Designing a minibinder against a putative aminotransferase

Our starting design is a helical minibinder of 93 residues that rests its first and third helices against putative aminotransferase A from Bacillota. Every structure and binding verdict here comes from computation, with no experiment behind it.

Target: MTSDLSVYETNMNLLYDKLTALGFEVERPGGTFYIFPKALEEDANAFCMKAREFDLLLVPSDSFGVKGYVRLAYCIDTEKVKRSLPALEKLAAAYRK

Starting binder: DDELEEFLEKLRDALEKIIKKEFKKFKKKGDPEEALEEAKSYFKKVLKKFLNEVEEEFEDESEDEIEYYINLLYIVAEDAFAELKFYLRILSR

Folding the sequences together gives this model.
């Protein structure tokens, strides 16, 4: 394990940039590990179930009583971040049809 | 590496419990500043516990690695607090 914390920031920037490029409504996160884009449909649980078809494990904000958002926590695993980028493209494309 | 992941997950779990309790209070009372102040107080107590335990839990690690683990504990706590702030902002709209 390296001691270089900048890897986590780099991974977060990759996720943020990809989500933004795909048209997600997302704020730049205040932390390092979590990012919170708005789901692409009103039911965040349904959106998370759809994401699982592309091997994306998202956590709906509904578990905290907040509707419409999801949490991504991939930034500590660079390989998962790299795999998630094309998966996010496929997920977004499914909603553009 | 597995031991560190378990240690961090325990911290995450403890902080998430605090978030859920403060959210229940916020929904009843509606004061986001009070929820943030209470959460901050509890976060500091929980974080202090984990900071006190990290050197003993990882006593075979170098001082540089322990310092790195300490930084990760702070980051986990900052992420949990940012999550609470984000959710409170959404609900206050």
């Amino acid at each position: 394990m390296t001691s270089d914390l900048s890897v986590y920031e780099t991974n977060m920037n990759l996720l943020y940039d990809k989500l933004t490029a795909l048209g997600f409504e997302v704020e730049r996160p205040g932390g390092t590990f979590y990012i919170f884009p708005k789901a692409l449909e009103e039911d965040a649980n349904a959106f998370c179930m759809k994401a699982r078809e592309f091997d994306l494990l998202l956590v709906p904000s509904d578990s905290f009583g907040v509707k419409g958002y999801v949490r991504l926590a991939y930034c500590i695993d660079t390989e998962k971040v790299k795999r998630s980028l094309p998966a996010l493209e496929k997920l977004a494309a499914a909603y553009r049809k | 590496d597995d031991e560190l992941e378990e240690f961090l997950e325990k911290l995450r779990d403890a902080l998430e419990k605090i978030i859920k309790k403060e959210f229940k209070k916020f929904k009843k009372k509606g004061d986001p500043e009070e929820a943030l102040e209470e959460a901050k107080s509890y976060f500091k107590k929980v974080l202090k516990k984990f900071l006190n335990e990290v050197e003993e839990e990882f006593e075979d690690e170098s001082e540089d690695e322990i310092e790195y683990y300490i930084n990760l504990l702070y980051i986990v706590a900052e992420d949990a607090f940012a999550e609470l702030k984000f959710y409170l902002r959404i609900l206050s709209r």

On the binder's first helix, Ile19, Lys20 and Phe23 gather around target Phe64. The third helix runs past target Phe33, Phe36, Val66 and Tyr69. Salt bridges join binder Glu16 and Glu83 to target Arg71, and binder Arg89 and Arg93 to target Glu27. All swaps are in the binder, and each design is compared with the best so far, called the reference.

What happens if we swap leucine 72 to phenylalanine and phenylalanine 86 to tyrosine? On the third helix, Leu72 grazes target Tyr8 and Phe33, while Phe86 lies against target Phe36 and Tyr69.

Result: The pair is expected to reduce affinity sharply. No reliable pose emerges, so we cannot tell whether the added bulk or the hydroxyl is responsible.

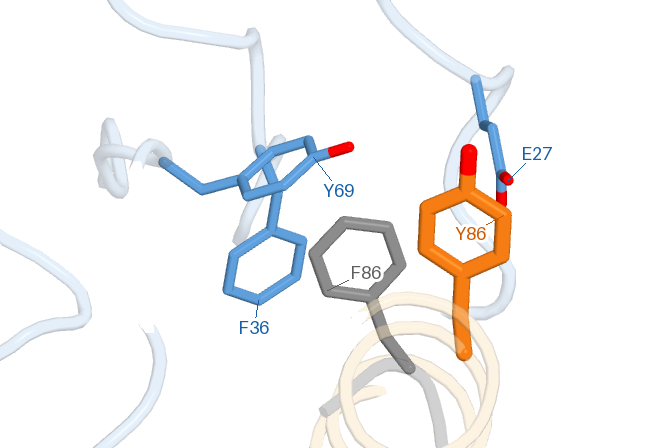
Phenylalanine 86 to tyrosine is overlaid on the reference pose near target Glu27, Phe36 and Tyr69, with the old side chain gray, the new orange and the target blue. Here and below, any dashes link polar atoms that lie close in one sampled model; the text follows the consensus of the predictions, so the two can differ.

What about isoleucine 19 to leucine, phenylalanine 23 to aspartate and arginine 93 to serine? The first two touch target Phe64, and the terminal arginine pairs with target Glu27.

Result: These swaps are expected to reduce affinity greatly. The binder's placement is uncertain, but putting a charge beside an aromatic ring and removing a salt bridge could both be costly.

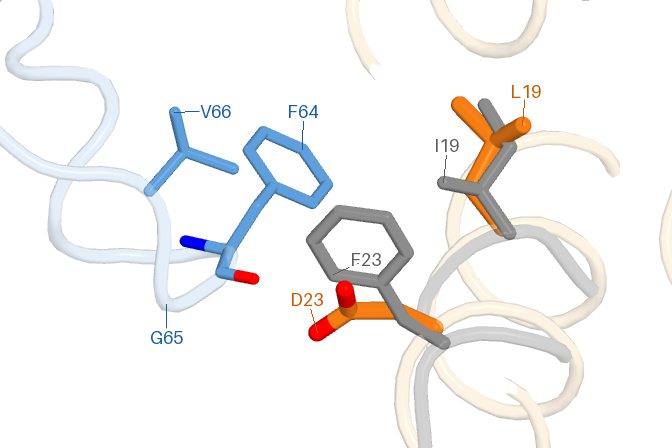
Phenylalanine 23 to aspartate and isoleucine 19 to leucine are overlaid on the reference pose near target Phe64 and Val66.

Suppose we swap lysine 27 to serine, isoleucine 75 to leucine and tyrosine 87 to isoleucine? Lys27 brushes target Phe64 and Gly65, Ile75 meets target Phe33, and Tyr87 nestles among target Phe36, Ser61, Phe64 and Val66.

Result: This design is expected to reduce affinity. It has no dependable pose; perhaps isoleucine cannot fill the space the tyrosine ring occupies.

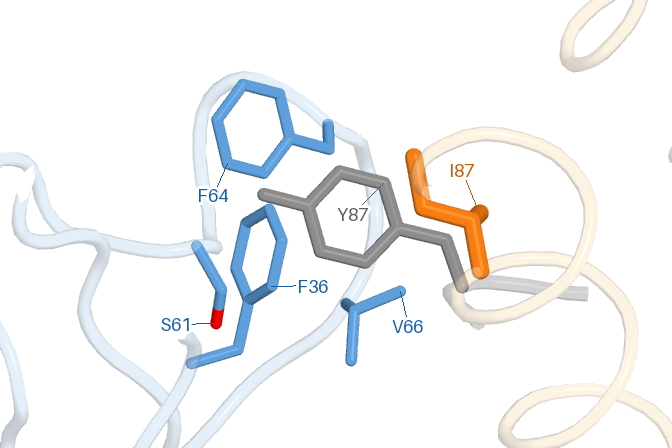
Tyrosine 87 to isoleucine appears among target Phe36, Ser61, Phe64 and Val66.

How do phenylalanine 86 to tyrosine, tyrosine 87 to leucine and arginine 89 to tyrosine fare? Both original rings touch target Phe36, and Arg89 pairs with target Glu27.

Result: Together they are expected to reduce affinity. The pose is unresolved, though disturbed aromatic packing and a missing charge pair are plausible causes.

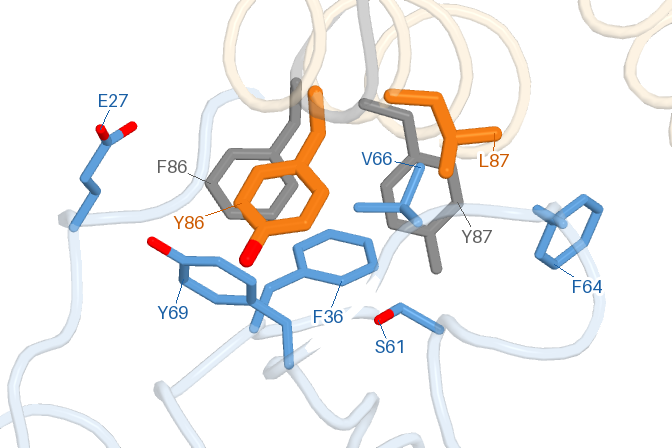
Tyrosine 87 to leucine and phenylalanine 86 to tyrosine are overlaid on the reference pose near target Phe36, Phe64 and Tyr69.

What follows from aspartate 1 to leucine, aspartate 79 to asparagine and phenylalanine 86 to arginine? Asp1 has no lasting contact, Asp79 hydrogen-bonds to the backbone of target Thr32 and Phe33, and Phe86 meets target Phe36 and Tyr69.

Result: The combination is expected to reduce affinity severely. Without a trustworthy pose, we can only suspect that arginine suits the aromatic patch poorly.

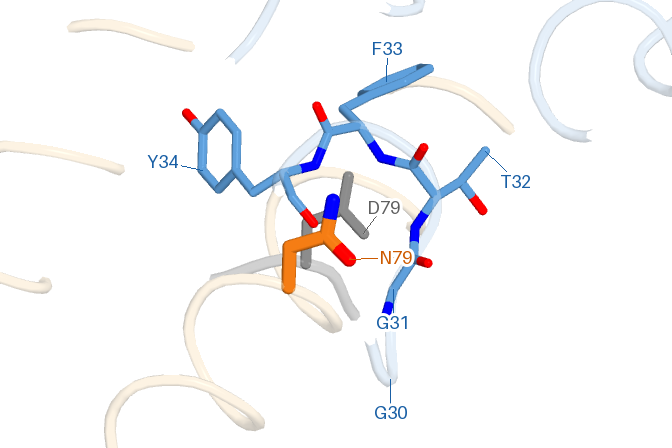
Aspartate 79 to asparagine is overlaid on the reference pose near target Thr32, Phe33 and Tyr34.

And glutamate 78 to arginine with aspartate 79 to methionine? Midway along the third helix, Glu78 has no steady partner, while Asp79 lies against target Thr32, Phe33 and Tyr34.

Result: This pair is expected to enhance affinity, and the design becomes the reference. Arg78 leans on target Phe33, and Met79 reaches target Phe33, Cys75 and Ile76. Added nonpolar contact may outweigh the lost backbone hydrogen bonds.

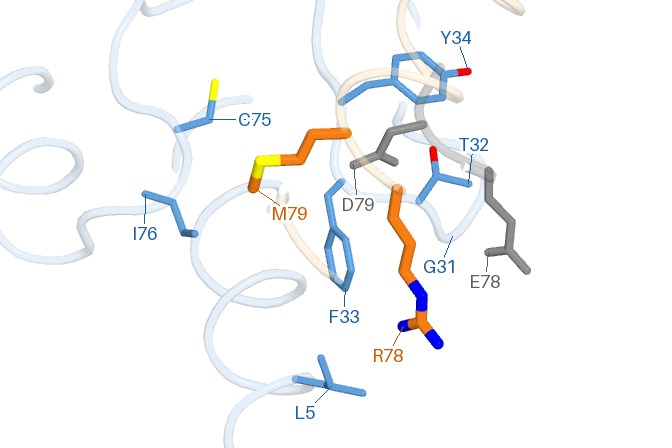
Aspartate 79 to methionine and glutamate 78 to arginine appear beside target Phe33, Cys75 and Ile76.

What would you predict for isoleucine 19 to valine, lysine 20 to arginine and leucine 72 to glutamine? The first two flank target Phe64, and Leu72 now touches target Ile76.

Result: The trio is expected to reduce affinity. No convincing pose is available to explain why.

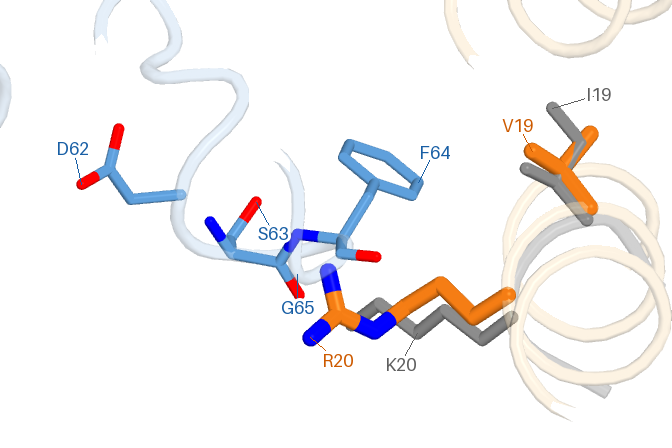
Lysine 20 to arginine and isoleucine 19 to valine are overlaid on the reference pose near target Ser63 and Phe64.

What if leucine 72 to glutamine comes with phenylalanine 23 to leucine? The original residues contact target Ile76 and Phe64, respectively.

Result: These swaps are expected to enhance affinity, and both carry forward. Leu23 still meets target Phe64, while Gln72 has no steady partner. Binder Tyr87 regains contact with target Phe36, and binder Arg93 hydrogen-bonds to target Tyr69, although binder Ile75 loses some packing. The helices may be settling differently.

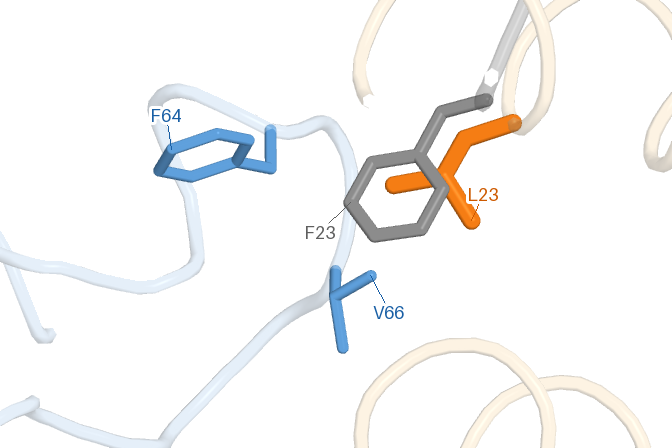
Phenylalanine 23 to leucine appears beside target Phe64 and Val66.

How about glutamate 16 to arginine and lysine 20 to phenylalanine? Both touch target Phe64, and Glu16 also pairs with target Arg71.

Result: This design is expected to reduce affinity sharply. Its placement is uncertain, but turning a salt bridge into two facing positive charges is a likely problem.

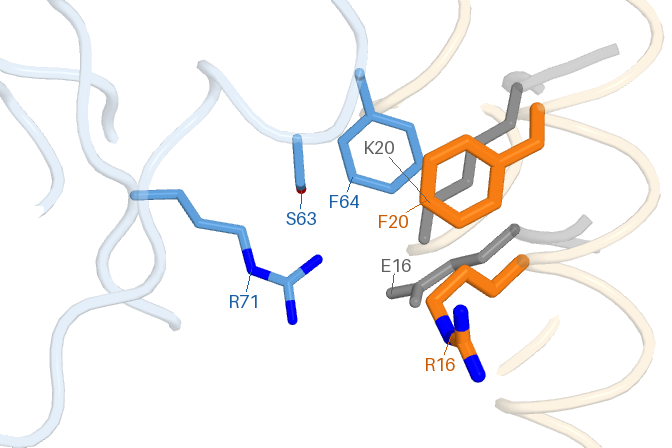
Glutamate 16 to arginine and lysine 20 to phenylalanine appear with target Ser63, Phe64 and Arg71.

What do tyrosine 87 to histidine and arginine 93 to leucine bring? Tyr87 sits among target Phe36, Ser61, Phe64 and Val66, and Arg93 hydrogen-bonds to target Tyr69.

Result: They are expected to reduce affinity greatly, and no clear pose emerges. Histidine may be too small and polar here, and leucine's side chain cannot hydrogen-bond.

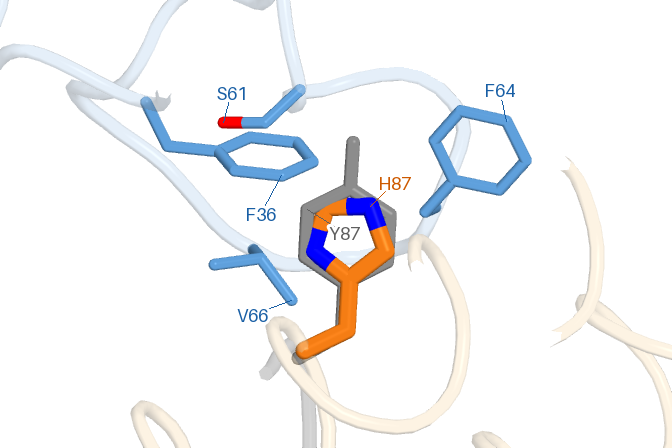
Tyrosine 87 to histidine appears among target Phe36, Ser61, Phe64 and Val66.

Suppose we combine glutamate 16 to arginine, tyrosine 87 to leucine and isoleucine 90 to arginine? Glu16 pairs with target Arg71, while Tyr87 and Ile90 share target Val66.

Result: The set is expected to reduce affinity steeply. With the pose unresolved, charge repulsion and poorer hydrophobic packing are both candidates.

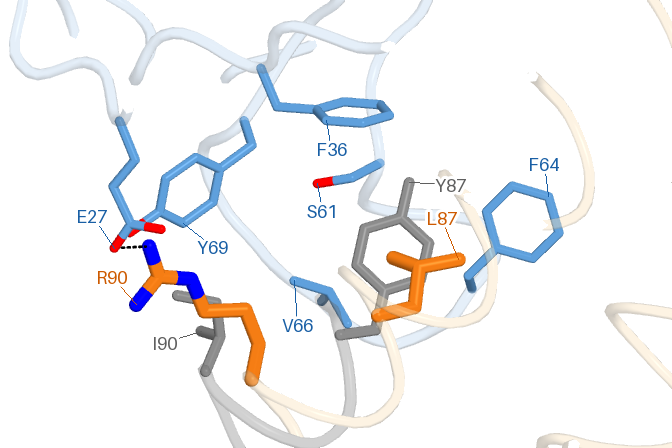
Tyrosine 87 to leucine and isoleucine 90 to arginine appear near target Phe36, Val66 and Tyr69.

Where do glutamate 16 to serine, lysine 27 to leucine and leucine 91 to tyrosine lead? Glu16 pairs with target Arg71, Lys27 now hydrogen-bonds to the backbone of target Gly65, and Leu91 touches target Val66.

Result: This combination is expected to reduce affinity heavily. There is no reliable pose, but giving up both polar links probably contributes.

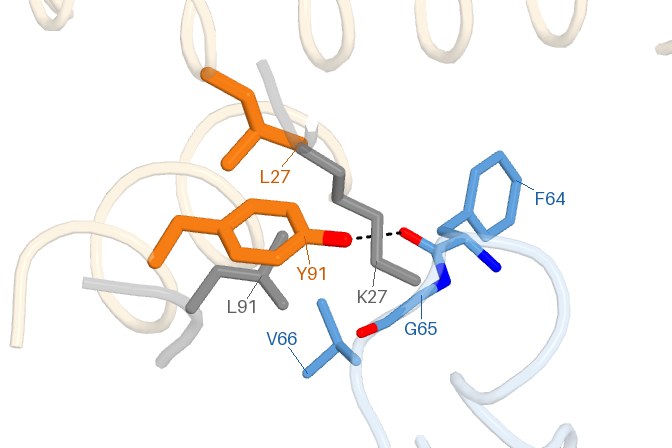
Leucine 91 to tyrosine and lysine 27 to leucine appear beside target Phe64, Gly65 and Val66.

What of arginine 12 to glutamine, isoleucine 19 to valine and isoleucine 90 to valine? Arg12, on the first helix, skims target Tyr34, Ile19 meets target Phe64, and Ile90 touches target Val66 and Tyr69.

Result: Expected to enhance affinity, this design becomes the reference. Gln12 hydrogen-bonds to target Tyr34, and both valines keep their predecessors' partners. The new bond may help, though its contribution is not isolated.

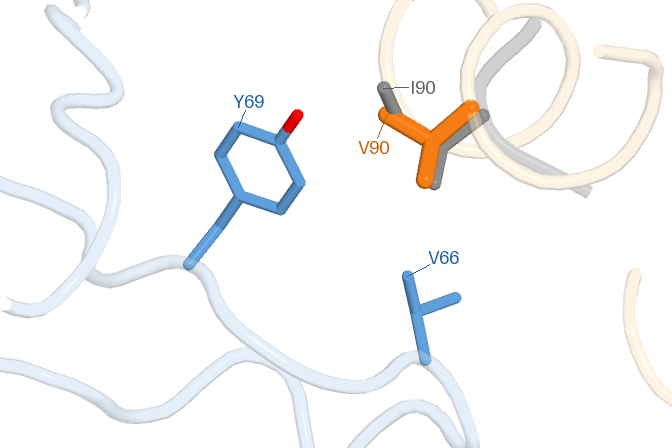
Isoleucine 90 to valine appears beside target Val66 and Tyr69.

What happens with isoleucine 75 to tyrosine, methionine 79 to leucine and glutamate 83 to methionine? Ile75 touches target Met1 and Phe33, Met79 meets target Phe33, Tyr34 and Cys75, and Glu83 pairs with target Arg71.

Result: These swaps are expected to reduce affinity. Tyr75 turns to target Leu5 and Tyr8, Leu79 keeps only target Tyr34, and Met83 touches target Phe36 and Phe64. Losing the salt bridge and packing against target Phe33 probably matters.

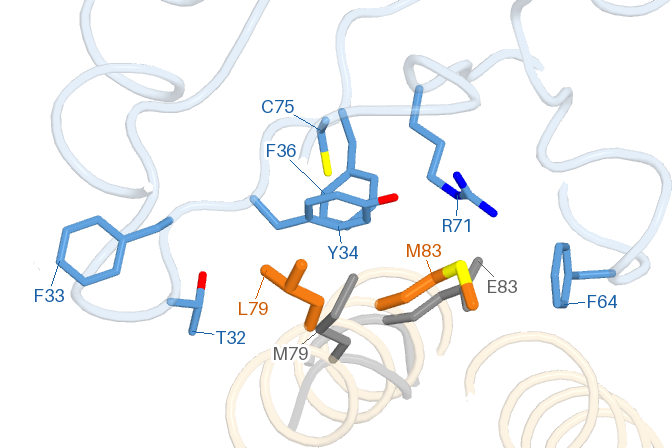
Glutamate 83 to methionine and methionine 79 to leucine appear with target Phe33, Tyr34, Phe36 and Arg71.

How would you judge lysine 17 to glutamate, lysine 20 to arginine and tyrosine 68 to glutamate? Lys20 rests on target Phe64, while the others have no steady contact in the reference.

Result: The trio is expected to enhance affinity and carries forward. Arg20 keeps target Phe64 and hydrogen-bonds to the backbone of target Ser63, Glu68 hydrogen-bonds to target Ser3, and Glu17 stays free. These bonds plausibly explain the gain. Notice that binder Val19, Arg20 and Gln72, unfavorable together earlier, now all belong to the reference, so context appears to matter.

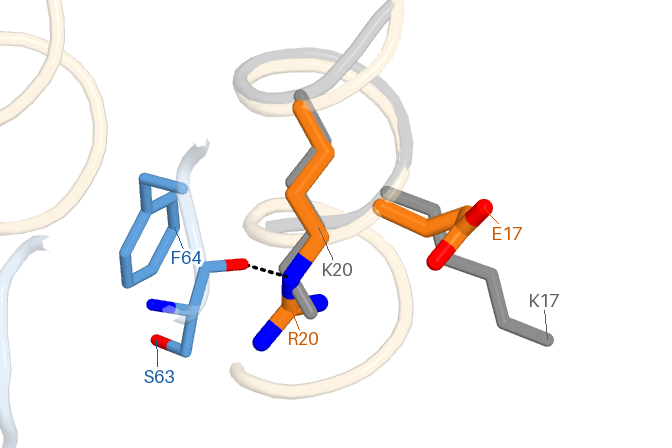
Lysine 20 to arginine and lysine 17 to glutamate appear with target Ser63 and Phe64.

What about aspartate 13 to glutamate, proline 32 to lysine and glutamate 67 to alanine? They sit on the first, second and third helices, none with a lasting target contact.

Result: Affinity is expected to stay about the same, and the reference stands. The new residues also lack target partners, which likely explains the outcome, although binder Arg78 loses contact with target Phe33.

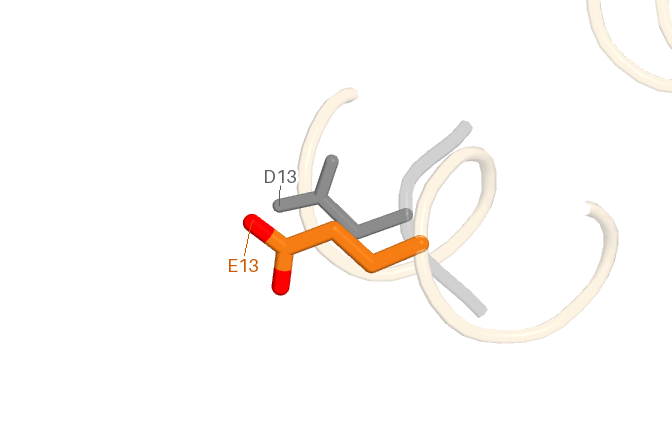
Aspartate 13 to glutamate appears with no target residue close enough to draw.

The best design is therefore the reference that gains Glu17, Arg20 and Glu68, on top of Gln12, Val19, Leu23, Gln72, Arg78, Met79 and Val90. Together these swaps are expected to enhance affinity greatly over the start, and the interface is predicted with confidence.

Final binder: DDELEEFLEKLQDALEEIVRKELKKFKKKGDPEEALEEAKSYFKKVLKKFLNEVEEEFEDESEDEIEEYINQLYIVARMAFAELKFYLRVLSR

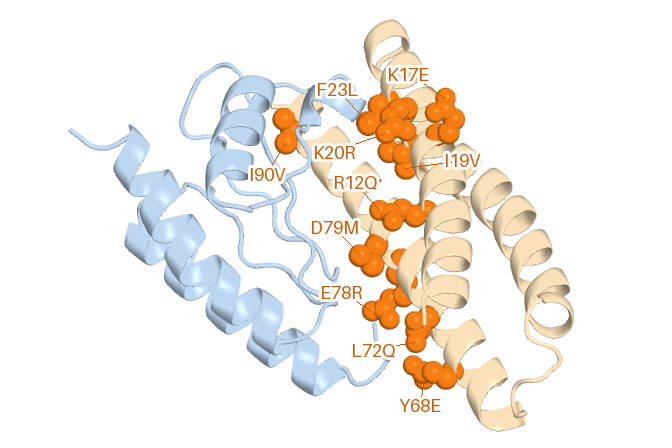
The final complex shows the target in pale blue and the binder in pale orange, with changed side chains as orange spheres.

So what does this target want? The predictions favor a hydrophobic center, with binder Phe86 and Tyr87 on the patch formed by target Phe36, Phe64, Val66 and Tyr69, supported by aliphatic side chains at binder positions 19, 23, 90 and 91. Near target Phe33, they favor the long, flexible binder pair Arg78 and Met79 alongside Ile75.

Around that center, they favor acids at binder positions 16 and 83 facing target Arg71, and arginines at 89 and 93 facing target Glu27. Binder Gln12, Arg20, Lys27 and Glu68 supply hydrogen bonds at the edges. The predictions disfavor designs that break those salt bridges, replace the rings at binder positions 86 and 87, or put charges at 23, 86 or 90. Because every swap comes with others, each of these preferences remains an inference from combinations.